Student: The target is a DUF6878 domain-containing protein from Alphaproteobacteria: MTNPSDSSATDSCQSDWEAKRAAQEQLHAELQPLNKAALFDALAVARVTHVVVSFDGYGDSGQIENVEVKAGETVVVMPEAMIEVAEAVWDQPAPNRTTISVADEIDRLVYDLLTDTHCGWENNDGAYGDFTFDVAERTITLDYNERYTASENYTHTF

The starting antibody Fv is: VH: EVQLVQSGAEVKKPGESLKISCKGSGYSIRIPKVGWVRQMPGKGLEWMGIINLGDSNTRYSPSFQGQVTISADKSISTAYLQWSSLKASDTAMYYCARFIFQLLFGYYLDYWGQGTLVTVSS VL: QSVLTQPPSVSGAPGQRVTISCTGSSSNIGAGQSVHWYQQLPGTAPKLLIYGNNRRPSGVPDRFSGSKSGTSASLAITGLQSEDEADYYCQSSDVSTRQLVFGGGTKLTVL

Where does it sit?

Tutor: On a largely helical site mixing acidic and hydrophobic residues, bordered by strands and loops. All structures and binding effects here are a model's presumably reasonable guesses, not measurements. Numbering is sequential along each chain.

Student: What about heavy-chain I to N at position 50, R to Y at 59 and F to H at 99?

Tutor: Predicted binding is about the same, so the start remains our baseline. Heavy-chain R59's salt bridge to target D60 disappears, but heavy-chain N50 and K33 engage that aspartate, perhaps compensating.

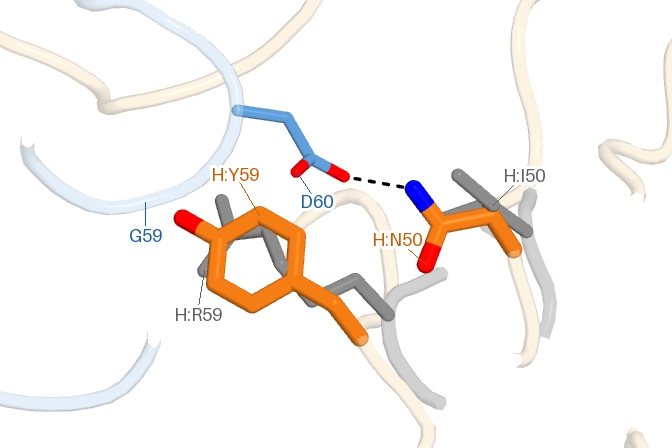
Heavy-chain R to Y at position 59 and I to N at 50 (old gray, new orange) beside target G59 and D60 (blue). In every panel, a dashed line is a polar contact in that particular model; the discussion ignores those that don't recur across predictions.

Student: Heavy-chain R to L at position 59 and G to L at 106?

Tutor: Predicted binding is weaker, with no reliable placement. Leucine cannot form the salt bridge to target D60, though either mutation could be responsible.

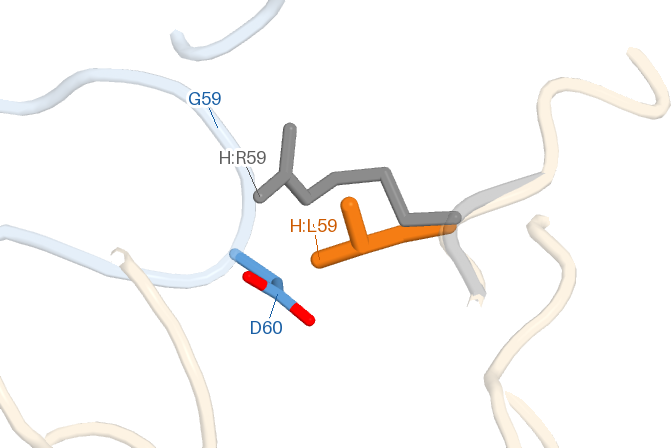
Heavy-chain R to L at position 59, overlaid on the baseline near target D60.

Student: Heavy-chain I to R at position 31 and Y to H at 107?

Tutor: This is predicted to be advantageous and becomes the baseline. Heavy-chain R31 lies against target Y111 and pairs with acidic D112, where isoleucine made little contact. Histidine, like tyrosine, hydrogen-bonds to the target's loop backbone.

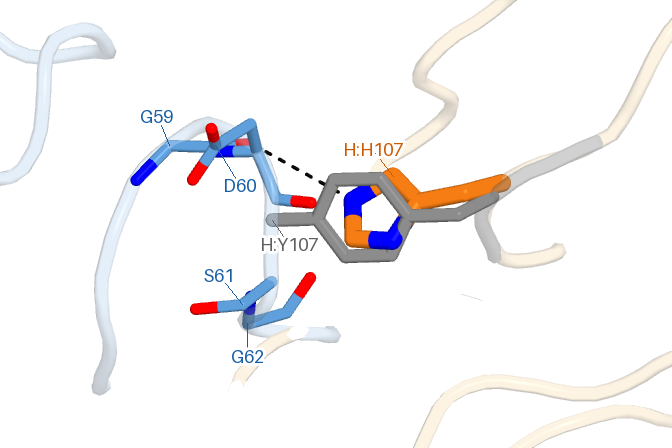
Heavy-chain Y to H at position 107 beside target D60, S61 and G62.

Student: Heavy-chain L to I at position 103, with light-chain G to H at 32?

Tutor: The pair is predicted to be tolerated, leaving the baseline unchanged. Isoleucine stays hydrophobic, keeping target V110 and trading I64 and W121 for F55. The histidine finds no lasting partner.

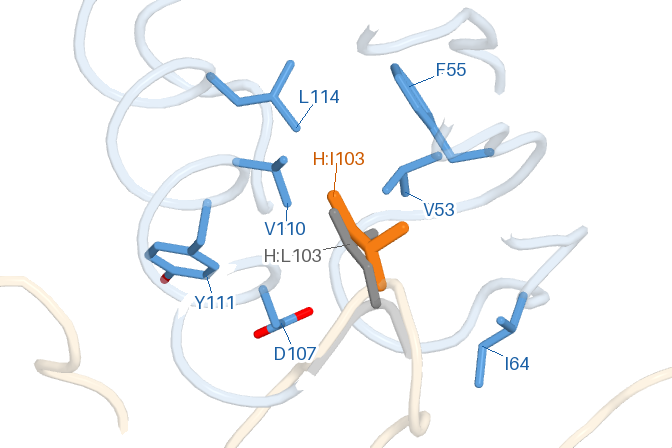
Heavy-chain L to I at position 103 among target F55, I64 and V110.

Student: Heavy-chain R to H at position 30, F to Q at 101 and L to V at 104?

Tutor: Predicted binding weakens. Heavy-chain position 30 loses salt bridges to target E25, D112 and D116, while glutamine loses target W121 and valine loses A103. Both charge pairing and packing may matter.

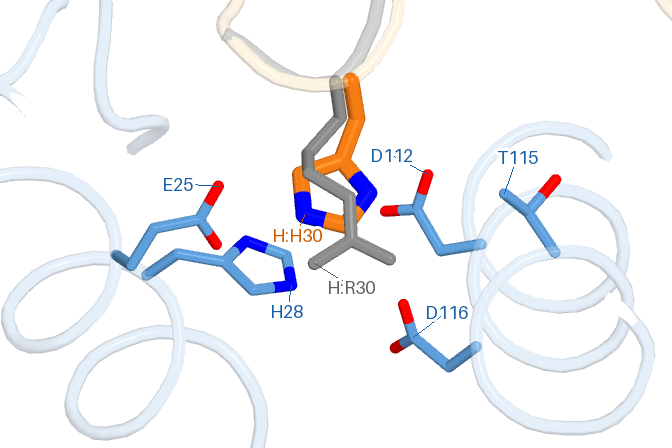
Heavy-chain R to H at position 30 near target E25, H28, D112 and D116.

Student: Heavy-chain S to I at position 28, with light-chain S to N at 34 and R to W at 98?

Tutor: Predicted binding holds level, and the baseline stays. Hydrogen bonds to target E87, Q63 and S61 go, but packing against E87 and Y58 survives.

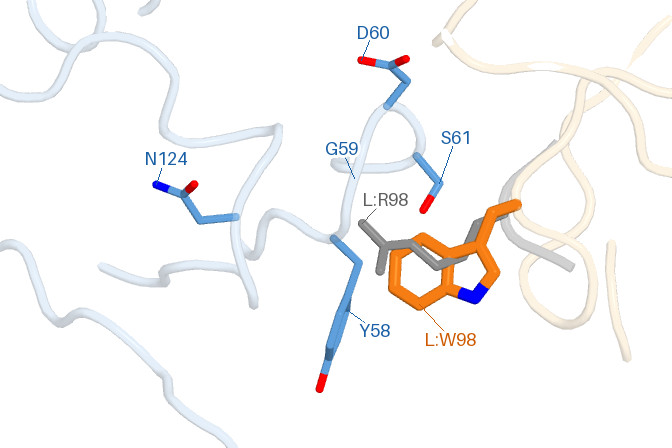
Light-chain R to W at position 98 beside target Y58 and S61.

Student: Heavy-chain K to W at position 33 and H to N at 107?

Tutor: Predicted binding is stronger, and both carry forward. Tryptophan's broad ring rests on target E122, which lysine only grazed. That may outweigh asparagine's loss of backbone hydrogen bonds to target D60 and G62.

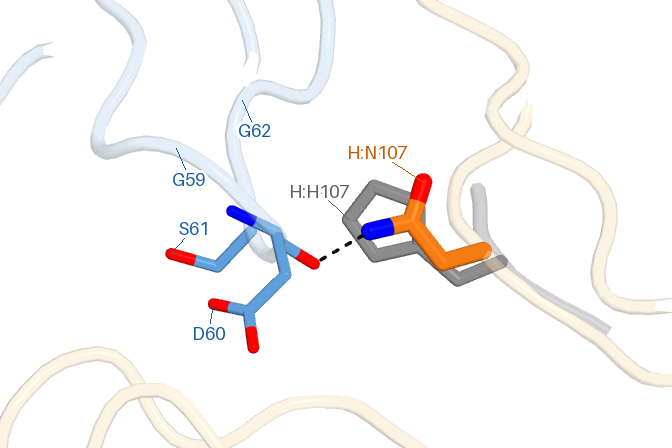
Heavy-chain H to N at position 107 beside target D60, S61 and G62.

Student: Heavy-chain I to R at position 29 and N to Y at 107, with light-chain R to I at 98?

Tutor: That is predicted to be very damaging, and the pose is uncertain. Heavy-chain I29 nestled against target V89 and W90, where charge may fit poorly, and light-chain R98 paired with target D125, which isoleucine cannot do.

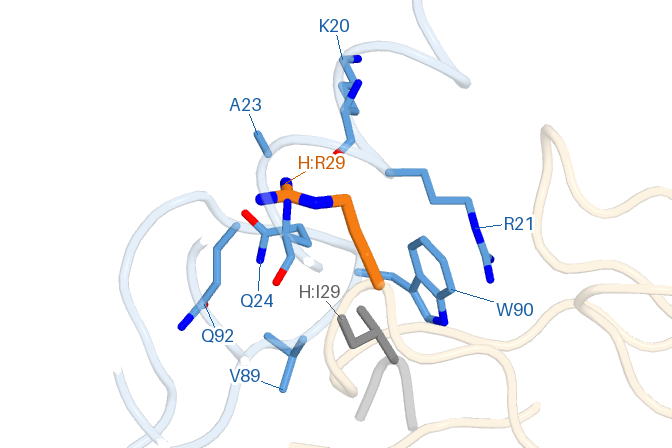
Heavy-chain I to R at position 29, overlaid on the baseline near target Q24, V89 and W90.

Student: Heavy-chain F to L at position 101 and G to D at 106, with light-chain Y to F at 51?

Tutor: Predicted binding is far weaker. Leucine keeps only target Y111 of the ring's partners, the new aspartate probably repels nearby target D107, and removing tyrosine's hydroxyl costs a hydrogen bond to target D104.

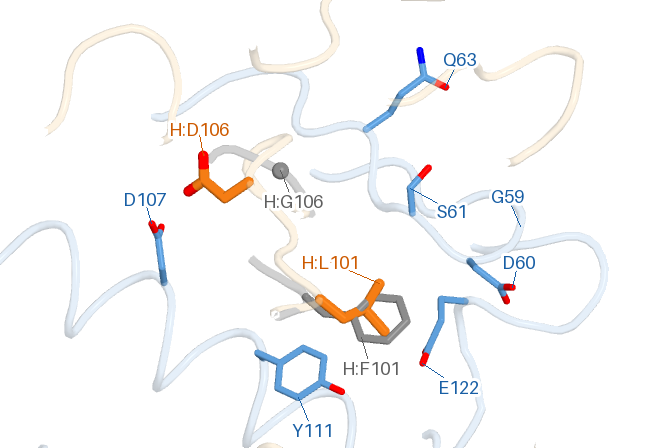
Heavy-chain F to L at position 101 and G to D at 106 near target D107 and Y111.

Student: Heavy-chain I to L at position 29 and Q to S at 102, with light-chain R to K at 55?

Tutor: Together they are predicted to be advantageous and join the baseline. Leucine keeps target W90 and reaches W17 and R21. Serine hydrogen-bonds to target D107, whereas glutamine bonded to D104. Lysine loses arginine's bond to target S101. No single mutation can take the credit.

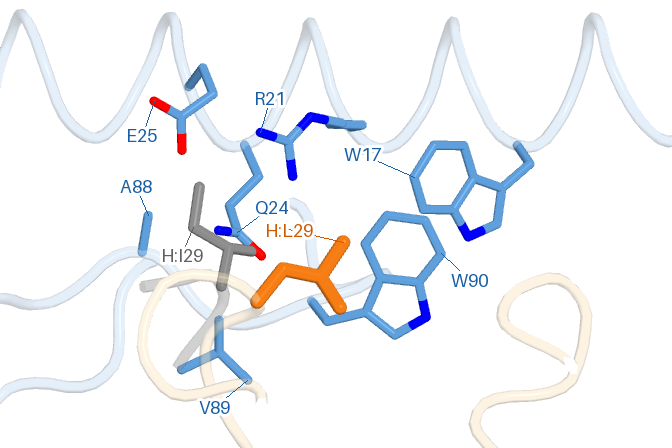
Heavy-chain I to L at position 29 among target W17, R21, Q24 and W90.

Student: Heavy-chain R to Q at position 30 and S to G at 102?

Tutor: This variant is predicted to be damaging. Neutral glutamine gives up the salt bridges to target E25, D112 and D116, and glycine has no hydroxyl to offer target D107.

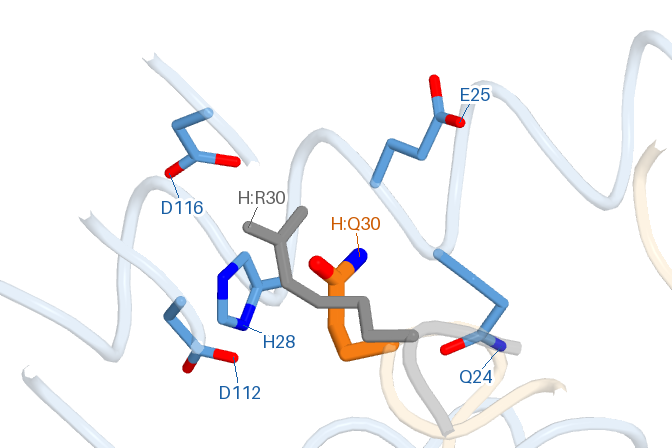
Heavy-chain R to Q at position 30 near target E25, D112 and D116.

Student: Heavy-chain S to D at position 28 and F to S at 105?

Tutor: Predicted binding is much weaker. Aspartate retains the hydrogen bond to target Q24 but puts negative charge near E87. Serine loses the ring's packing along target A103, D104 and D107.

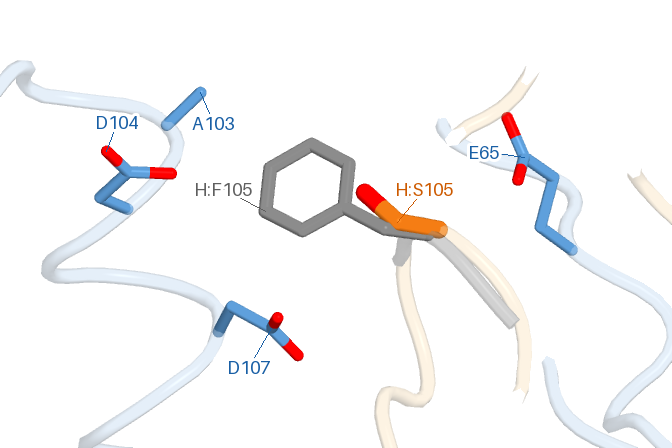
Heavy-chain F to S at position 105 near target E65, A103 and D104.

Student: Heavy-chain N to Y at position 107, with light-chain G to L at 32 and Q to Y at 99?

Tutor: Predicted binding is weaker, although leucine gains contact with target E65. In this baseline heavy-chain N107 hydrogen-bonds to target D60's backbone, and tyrosine merely leans on that residue, a possible cause. Light-chain position 99 stays without a steady partner.

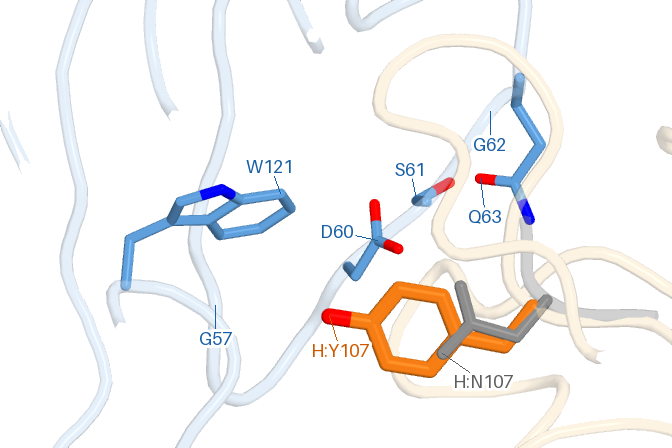
Heavy-chain N to Y at position 107 beside target D60 and S61.

Student: Heavy-chain F to N at position 101 and L to K at 104?

Tutor: These are predicted to be severely damaging, leaving no dependable pose. The phenylalanine touched target Y111 and W121, and the leucine V53, V67 and I106. Such nonpolar surroundings probably disfavor an amide and a charge.

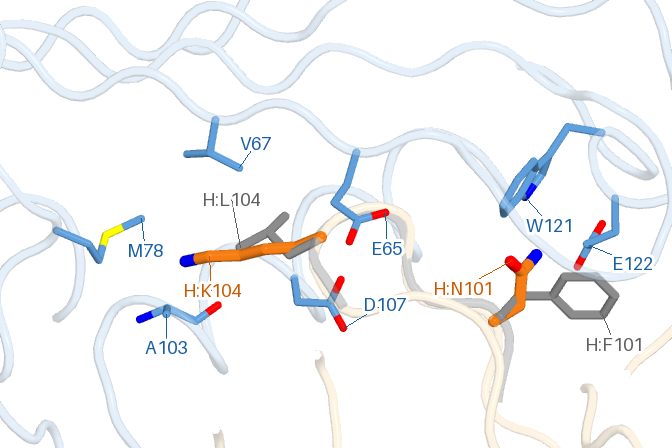
Heavy-chain L to K at position 104 and F to N at 101, overlaid on the baseline near target V67 and W121.

Student: Heavy-chain L to F at position 103, with light-chain Q to E at 33?

Tutor: Predicted binding is far weaker, and placement is again uncertain. Phenylalanine may crowd leucine's niche among target F55, V110 and W121. Glutamate's side chain also cannot donate glutamine's hydrogen bond to target Q63's backbone.

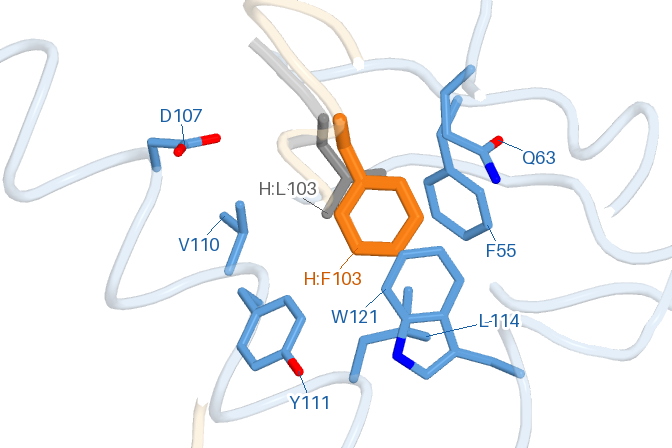
Heavy-chain L to F at position 103, overlaid on the baseline among target F55, V110 and W121.

Student: Heavy-chain R to L at position 31 and F to Q at 101?

Tutor: The combination is predicted to be highly damaging. Both positions still touch target Y111, but glutamine loses D60, W121 and E122. Its new hydrogen bond to Y111 seems a poor substitute for aromatic packing, though losing arginine may contribute.

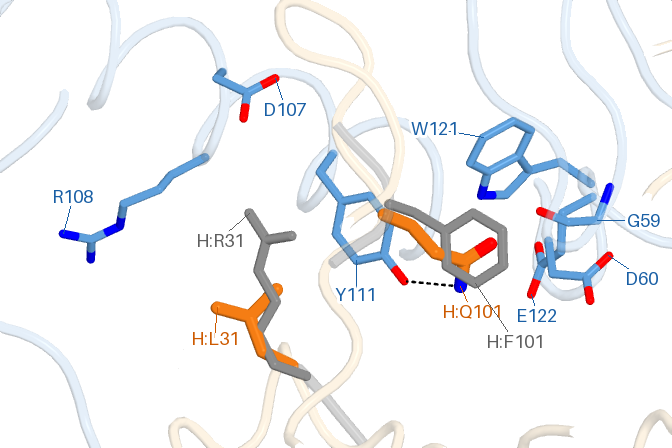
Heavy-chain F to Q at position 101 and R to L at 31 around target Y111 and W121.

Student: Heavy-chain G to Y at position 26, with light-chain S to W at 34?

Tutor: They are predicted to be tolerated, with no clear gain, and are not kept. Tyrosine adds contact with target Q92, while tryptophan forfeits serine's hydrogen bond to target E65.

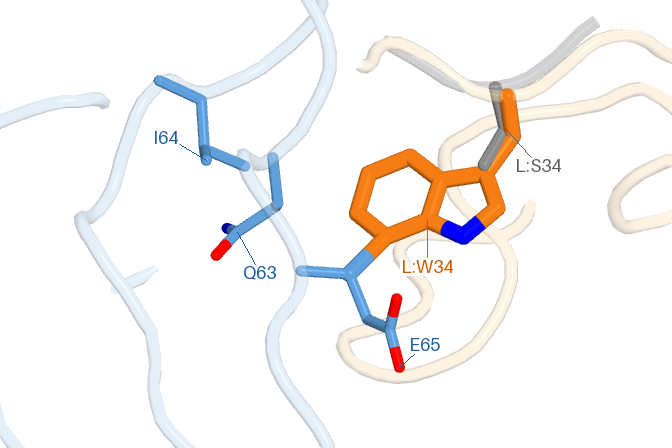
Light-chain S to W at position 34 beside target Q63 and E65.

Student: Which design ranks highest?

Tutor: The one carrying heavy-chain L29, R31, W33, S102 and N107 with light-chain K55. Its predicted binding is far stronger than the start's, and its interface is confidently modelled.

Its sequence is: VH: EVQLVQSGAEVKKPGESLKISCKGSGYSLRRPWVGWVRQMPGKGLEWMGIINLGDSNTRYSPSFQGQVTISADKSISTAYLQWSSLKASDTAMYYCARFIFSLLFGNYLDYWGQGTLVTVSS VL: QSVLTQPPSVSGAPGQRVTISCTGSSSNIGAGQSVHWYQQLPGTAPKLLIYGNNKRPSGVPDRFSGSKSGTSASLAITGLQSEDEADYYCQSSDVSTRQLVFGGGTKLTVL

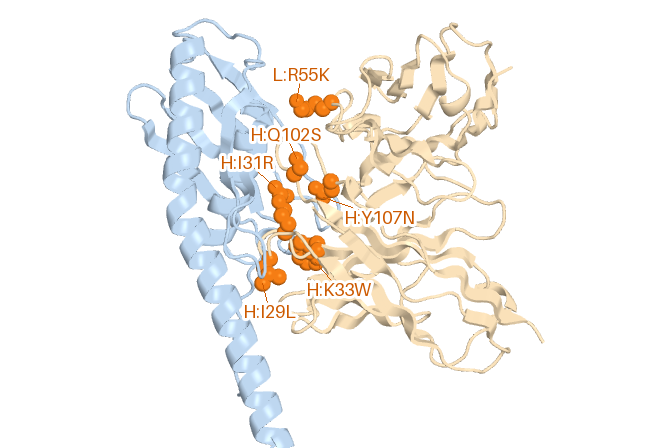
The final complex, with target pale blue, binder pale orange and side chains differing from the start as orange spheres.

Student: So what does this target want?

Tutor: The predictions favor a hydrophobic heavy-chain CDR3: aromatic F101 against target Y111 and W121, aliphatic residues at 103 and 104 against target V110 and V67, and F105 along the helix. Heavy-chain S102 and N107 supply hydrogen bonds from small polar side chains.

Elsewhere on the heavy chain, they favor leucine at 29, tryptophan at 33 and arginines at 30, 31 and 59, notably R30 facing target E25, D112 and D116.

They disfavor acids near target E87 or D107, polar or charged replacements at the hydrophobic positions, and possibly extra bulk at heavy-chain 103 or 107. Every variant combines mutations, so each position's preference remains an inference.